Client: The target is curlin from Roseobacteraceae: MKKIFATVAVSALLSGAAYAQNISIVDQGGFFNNQTTMQAGANLAMTGQYGLANGAFTGQNGSGNFSGTLQVGGWNGSVTTQAGHLNAAGTSQFGTGHYSNTNQVGVGNGSNTIQVDGVSPH

The starting design is a 66-residue minibinder: DSDKDDDDDDFELAREKSQIKAMKKFVKVNEEYLKSPKASEFDRKPLKPFIKFIKKALKEAEEALQ

Computed backbone of the complex, before any changes:
């Protein structure tokens, strides 16, 4: 039920049925996950945190910016900042202790970051 | 009756296409990770519903734009 309402809000923004509106969708599972989203203008942010002590910050100033953040595991950190228009960022962190900082300024910039645990030499 | 509405419609159409494209790319990257041998069951369990939600929103948006 709750995800059905969130889907309608996101689809309305994407299809132009809702303008001059910011939408932030946050889903958290586990323990001690922390998230902050700040939006000015008409922007879309989606954040999923699953596990232990993940932290995410998303800041969007402008119109048409998209940010997607996914953290699965523990002690992952993500900062995404977008200033301008039509900027897009995706961040996915899987495992433990990854850090990502994405800063986009301008129009039409794209970024996609995926971080996974490495192979232990032991 | 307003010729300025055409300019606003062009920007809003560009915004809609850009956001849909970005969401599709985000989905694709995460689905490719899920198929990889690095993805664990711990990764797959929460990721699949999150991606399913995004795909549903994309489908509804594209239908509304038809």
């Amino acid at each position: 039920m709750k995800k059905i309402f969130a889907t309608v809000a996101v689809s309305a923004l994407l299809s132009g049925a809702a303008y001059a509106q910011n939408i932030s969708i946050v889903d958290q599972g586990g323990f001690f996950n922390n998230q902050t989203t700040m939006q000015a203008g008409a922007n879309l942010a989606m954040t999923g945190q699953y596990g232990l002590a993940n932290g995410a910050f998303t800041g969007q100033n402008g119109s048409g910016n998209f940010s997607g953040t996914l953290q699965v595991g523990g002690w992952n950190g993500s900062v995404t900042t977008q200033a301008g228009h039509l900027n897009a960022a995706g961040t996915s962190q899987f495992g433990t202790g990854h850090y990502s900082n994405t800063n986009q300024v301008g129009v039409g910039n794209g970024s996609n970051t995926i971080q996974v645990d490495g192979v232990s030499p032991h | 009756d307003s010729d300025k509405d055409d300019d606003d419609d062009d920007f809003e159409l560009a915004r809609e296409k850009s956001q849909i494209k970005a969401m599709k790319k985000f989905v694709k990257v995460n689905e490719e990770y899920l198929k990889s041998p690095k993805a664990s069951e711990f990764d797959r369990k929460p990721l699949k519903p999150f991606i399913k939600f995004i795909k549903k929103a994309l489908k509804e948006a594209e239908e509304a734009l038809q």

What is the site like?

Consultant: It is mostly strands, with neighbouring loops and a helical stretch. The target's strands mix nonpolar and aromatic residues, such as L44, M46, Y50, F66, L70 and F94, with glycines and polar residues such as D27 and S92. The starting design has no reliable placement on the target. Every structure and outcome here is a computed prediction, with no measured affinity behind it.

Client: Is binding diminished in the variant with P46->M and K56->E?

Consultant: No, predicted binding is enhanced, and this becomes the working design. The binder now takes a definite pose. In its second helix, M46 rests on target Y50, while E56 only grazes target T7. Replacing proline may both steady the helix and supply a packing surface, though the two edits cannot be separated.

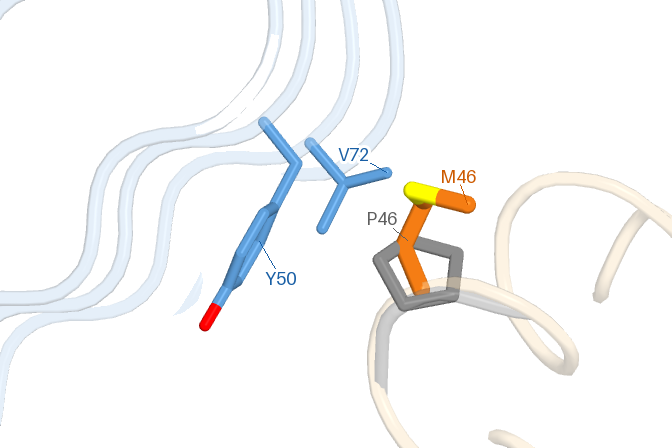
P46->M near target Y50 and V72, with the old side chain gray, the new one orange and target residues blue. In every panel, a dashed line is a polar contact in that particular model; some don't hold up in repeat predictions, and the text doesn't count them.

Client: Which direction does binding move with E16->D, V29->I, L47->R and A64->E?

Consultant: Sharply downward in the prediction, so the edits are dropped. No dependable pose remains. Binder L47 lay against target L70, V72 and F94, and a charged arginine probably suits that greasy patch poorly. The other edits may also disturb contacts, including binder E16's hydrogen bond to the target G16 backbone.

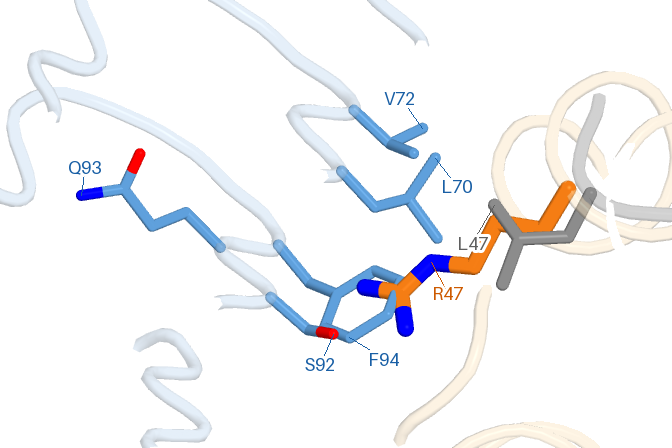
L47->R overlaid on the earlier pose, near target L70, V72 and F94.

Client: Are E12->L and P49->H predicted to strengthen or weaken binding?

Consultant: They are predicted to strengthen it, and both are kept. Binder P49 had no lasting contact, whereas H49 hydrogen-bonds to target D27 and leans on target Y50, a good match for a polar ring. L12, in the first helix, just brushes target Y19. The gains apparently outweigh contacts lost by binder F11, R15 and E16.

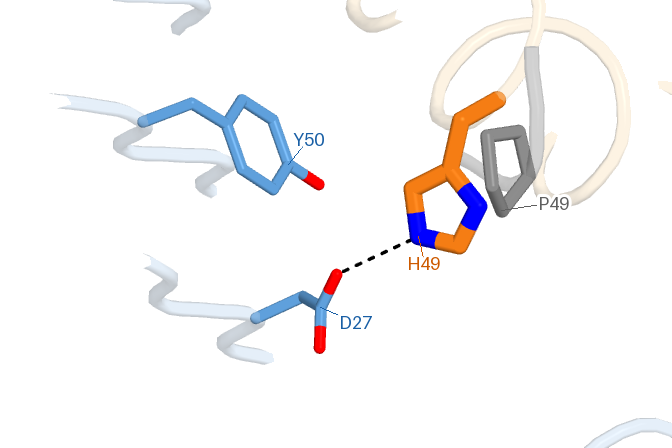
P49->H beside target D27 and Y50.

Client: I'm curious whether M23->L and A57->V leave the target bound more firmly.

Consultant: No, less firmly, as modelled, so neither stays. Binder residue 23 keeps target F66 but trades target L44 for M46, and binder V57 gains target V10. Binder F26 adds contacts, while L47 loses target L70. Branched side chains may shift the fit, but the contacts don't clearly explain the decline.

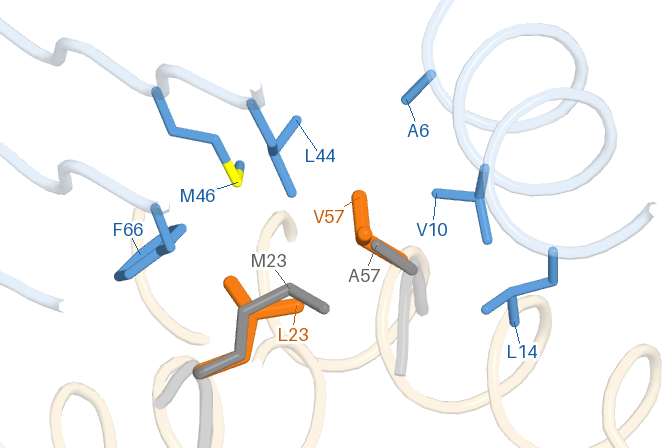
M23->L and A57->V with target V10, L44, M46 and F66.

Client: I'm deciding whether to order the variant with A22->G, N30->D, F50->L and I54->E. Does it bind better or worse?

Consultant: Far worse by prediction, with no trustworthy pose, so the working design stands. Binder F50 covered target M46, T47, G48, Y50 and L70, a span leucine may not fill. Acids also replace binder I54, which lay on nonpolar target M46, and binder N30, which hydrogen-bonded to target S92. Any of these could contribute.

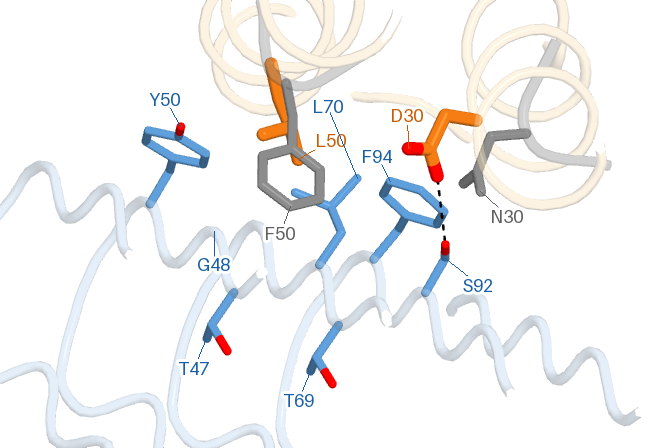
F50->L and N30->D with target G48, Y50, L70 and S92.

Client: Is combining F26->P, F42->Y, M46->A and E56->F harmful or helpful?

Consultant: Very harmful, the prediction suggests, and it is discarded. The binder's placement becomes uncertain. Its F26 lay over target G68 and G90, where the absence of side chains leaves room for a ring. Proline removes that ring and may distort the first helix. Binder residues 42 and 46, both on target Y50 and V72, change too, so the blame may be shared.

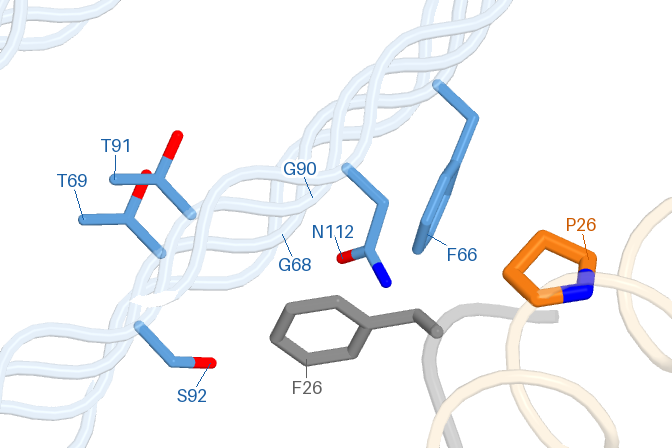
F26->P near target F66, G68 and G90.

Client: Is binding diminished with R15->I, Q19->W, A22->G and D43->E?

Consultant: No, computed binding is enhanced, and all four carry forward. Binder W19 keeps glutamine's hydrogen bond to the target N65 backbone and extends the packing from target G64 to I23, A42, N43 and L44. That broad ring is a plausible contributor, though its effect isn't isolated. Binder I15 gives up arginine's backbone hydrogen bond and sits on target S63 and G64, while binder E43 reaches target V72. Binder G22 makes only faint contact, and nearby S18 gains a hydrogen bond to the target G64 backbone.

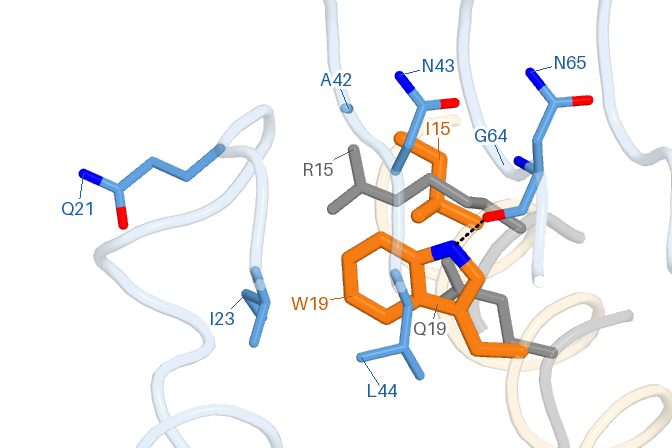
Q19->W and R15->I with target I23, A42, L44, G64 and N65.

Client: Which way does binding move with L12->A and G22->L?

Consultant: Steeply downward, as predicted, and both are rejected. Binder A12 meets target A18, and L22 presses on target F66 and A88. However, binder S18 loses its hydrogen bond and W19 loses target I23. Bulk at position 22 may prop the helix away from the target, so that added contact costs the neighbours theirs.

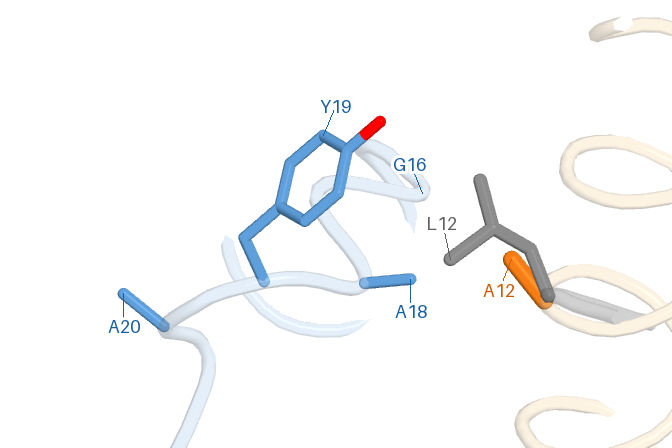
L12->A near target G16, A18, Y19 and A20.

Client: Should D1->S and F53->I strengthen or weaken binding?

Consultant: They are predicted to strengthen it, and both join the working design. Binder residue 1, in a loop, has no stable contact either way. Residue 53 leaves target F5 and I25 to lie against target D27. It seems the likelier cause, but these contacts don't show why isoleucine would be preferable.

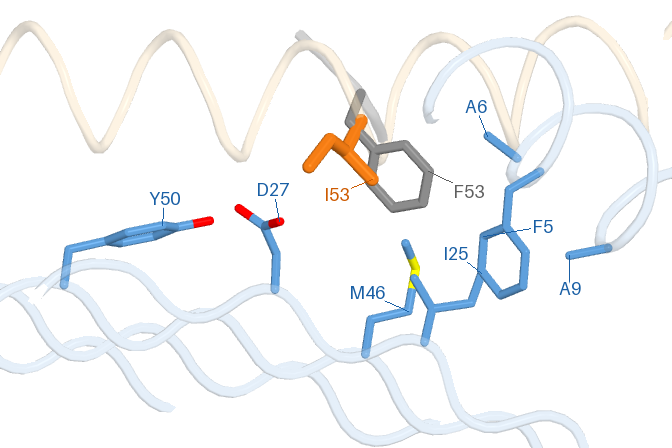
F53->I with target F5, I25 and D27.

Client: Do E16->R and M46->Q leave the target held more firmly?

Consultant: No, about as firmly in the model, so the working design is unchanged. Binder residue 16 exchanges packing on target L14 for a light touch on A18. Binder Q46 covers target Y50 and V72 as methionine did, suggesting that a polar side chain of similar reach can serve there.

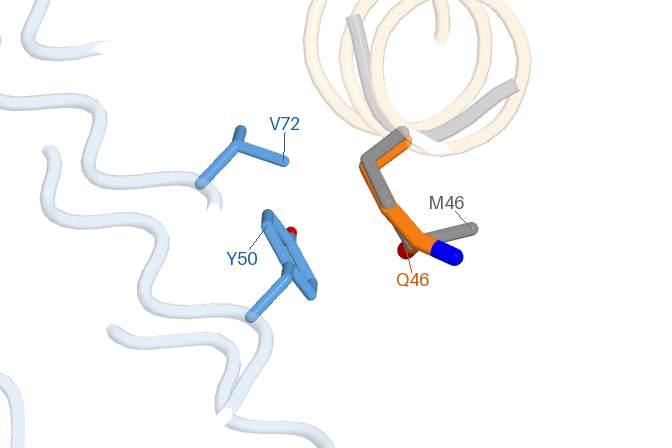
M46->Q beside target Y50 and V72.

Client: Suppose I order I15->L, V29->M, E43->K and I53->L together. Is binding better or worse?

Consultant: Predicted binding is much worse, so none is adopted. Binder residues 15 and 53 keep their partners, M29 adds target T113, and K43 forms a salt bridge with target D117. Yet binder W19 loses target A42, and binder M23 loses target M46. Central packing may matter more than those additions, though the contacts hardly explain so large a fall.

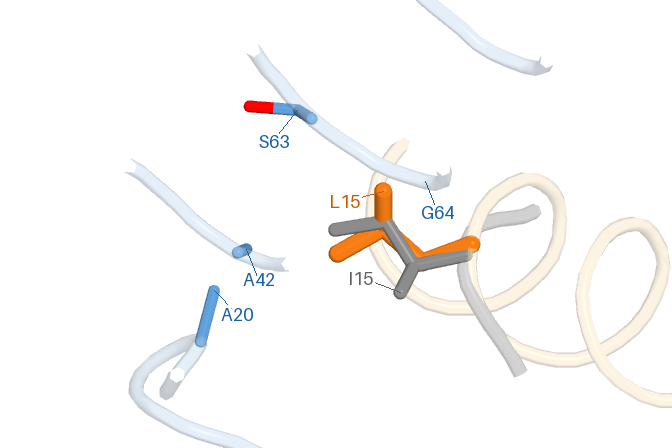
I15->L near target A42, S63 and G64.

Client: Are F26->L and E60->P harmful or helpful?

Consultant: Very harmful, going by the prediction, and both are dropped. There is no longer a convincing pose. Binder F26 spread across target F66, G68, T69 and G90, and leucine lacks its flat face. Proline at binder position 60, formerly against target T7, could also disrupt the second helix.

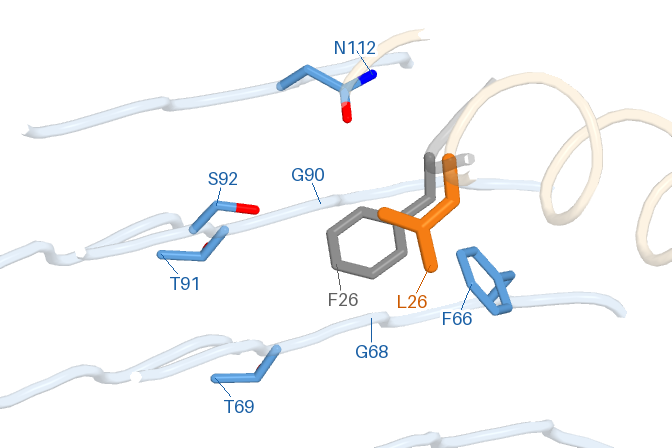
F26->L overlaid on the earlier pose, near target F66, G68, T69 and G90.

Client: Is binding diminished with N30->R, E43->D, M46->F and I53->R?

Consultant: Yes, predicted binding is greatly diminished, and the working design stays. The variant finds no settled position. Arginine may be too long to reproduce binder N30's hydrogen bond to target S92. The other edits alter side chains resting on target D27, Y50, V72 and F94, so the cause remains open.

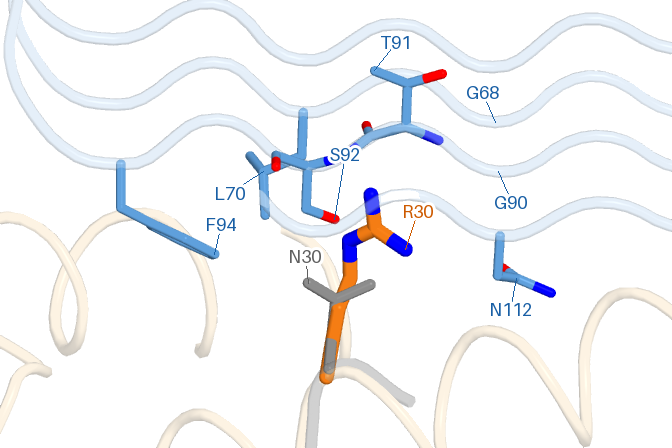
N30->R overlaid on the earlier pose, near target L70, S92 and F94.

Client: Where does binding go with I15->K, F50->L, A57->S and A61->Q?

Consultant: Far downward in the computation, so these are set aside. The pose is again uncertain. Both variants containing F50->L fare badly, which suggests the ring over target G48 matters, although neither isolates it. Here a charge also replaces binder I15's nonpolar surface against target S63 and G64.

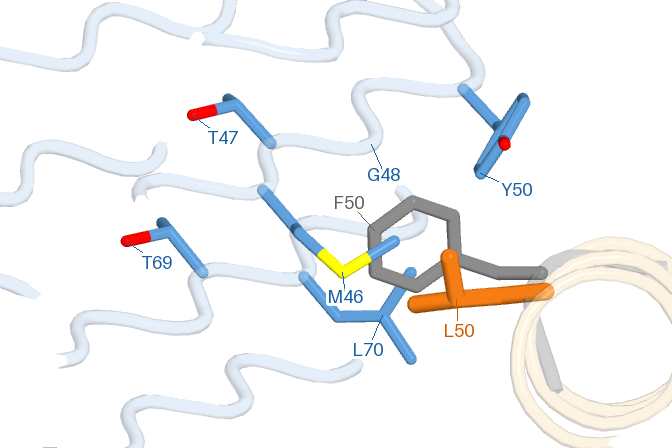
F50->L overlaid on the earlier pose, near target M46, G48, Y50 and L70.

Client: Are E16->I and L47->I expected to strengthen or weaken binding?

Consultant: They are expected to strengthen it, and both are retained. The partners are unchanged: target L14 for binder residue 16, and target L70 and F94 for residue 47. Binder F26 gains target T91, while E43 loses target F94. Isoleucine plausibly suits target L14 better than an acid does, and different branching at 47 may refine the fit.

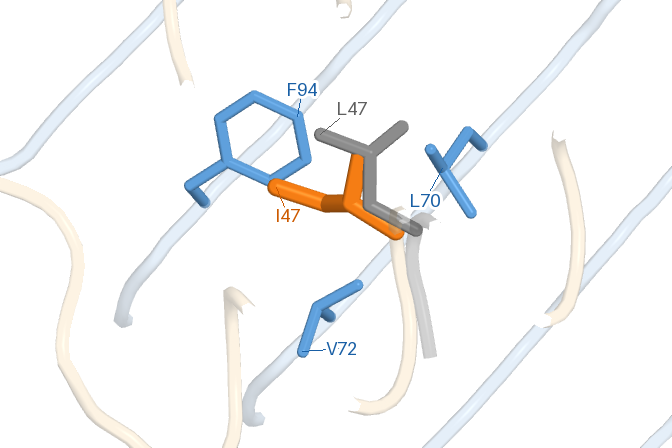
L47->I with target L70, V72 and F94.

Client: I wonder whether N30->K and A64->M give a firmer hold.

Consultant: No, the predicted hold is far weaker, and neither is kept. The binder cannot be placed reliably. Its A64 only skimmed target V10, whereas its N30 hydrogen-bonded to target S92. That makes the long, charged lysine the stronger suspect, consistent with the other variants that replace N30.

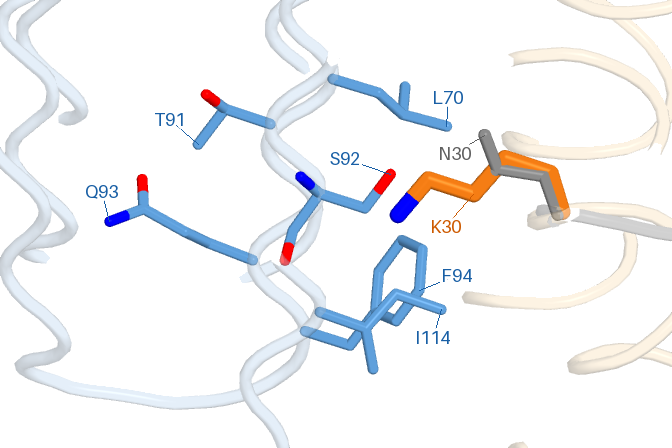
N30->K overlaid on the earlier pose, near target S92, F94 and I114.

Client: If I order I15->Y, F26->M, F42->V and E43->W together, should I expect better or worse binding?

Consultant: Expect much worse, so the working design stands. No credible pose emerges. The binder loses the F26 ring over target G68 and G90, and the F42 ring against target Y50 and V72. Meanwhile, large rings at binder positions 15 and 43 may crowd existing contacts.

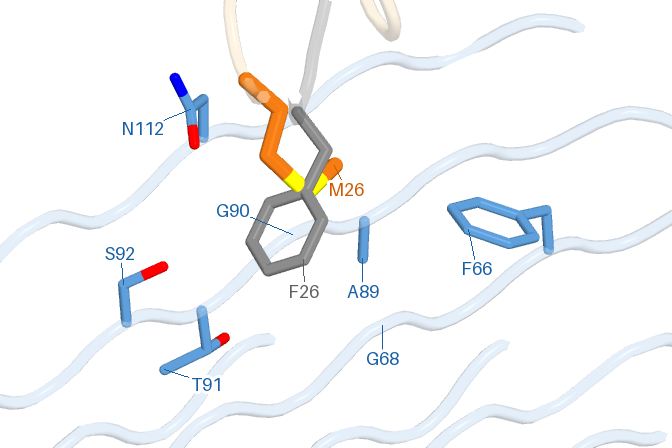
F26->M near target F66, G68, G90 and T91.

Client: Are M46->N and H49->R harmful or helpful?

Consultant: Neither, apparently. Predicted binding is about level, and they are not carried forward. Binder N46 still meets target Y50 and V72. Binder R49 stays against target Y50 and replaces the hydrogen bond to target D27 with a salt bridge, with no evident net benefit.

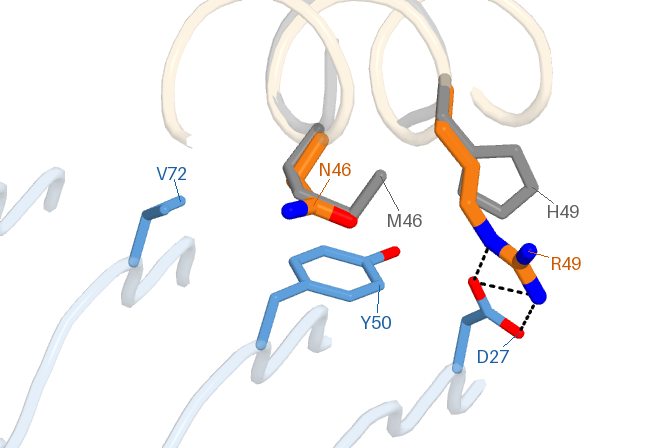
H49->R and M46->N with target D27, Y50 and V72.

Client: Which design comes out best overall?

Consultant: The working design that took on E16->I and L47->I. It has a well-defined modelled interface and is predicted to bind far better than the start. Its sequence is: SSDKDDDDDDFLLAIIKSWIKGMKKFVKVNEEYLKSPKASEFERKMIKHFIKIIKEALKEAEEALQ

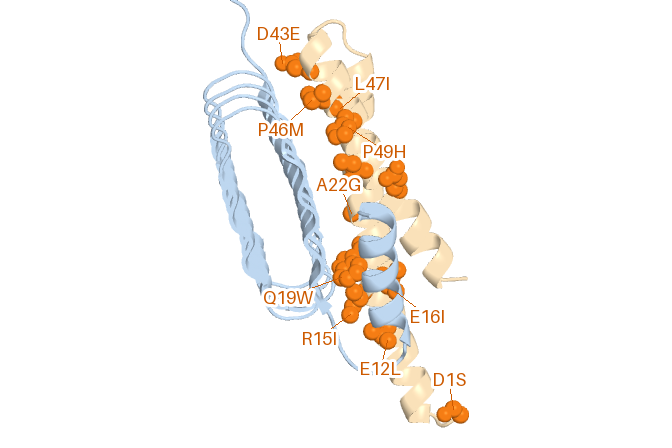
The whole final complex, with the target pale blue, the binder pale orange and side chains that differ from the start as orange spheres.

Client: What does this target want from a binder?

Consultant: The predictions favor two helices laying broad rings across the target's strands. Binder W19 lies by target I23, A42 and L44, binder F26 over target G68 and G90, and binder F50 over target G48 and against Y50. Nonpolar side chains surround them: binder I15, I16, M23, F42, I47 and I54.

The favored polar contacts are binder S18 to the target G64 backbone, binder N30 to target S92, and binder H49 to target D27, where arginine also appears acceptable. Binder position 22 seems best kept small, while position 46 accommodates methionine, glutamine or asparagine.

The predictions argue against new helical prolines, replacing binder F26, F50 or N30, and putting charges at binder positions 47 and 54, which face nonpolar patches. They also show no reliable reward for an extra contact or salt bridge. Since every variant combines edits, each of these preferences remains an inference.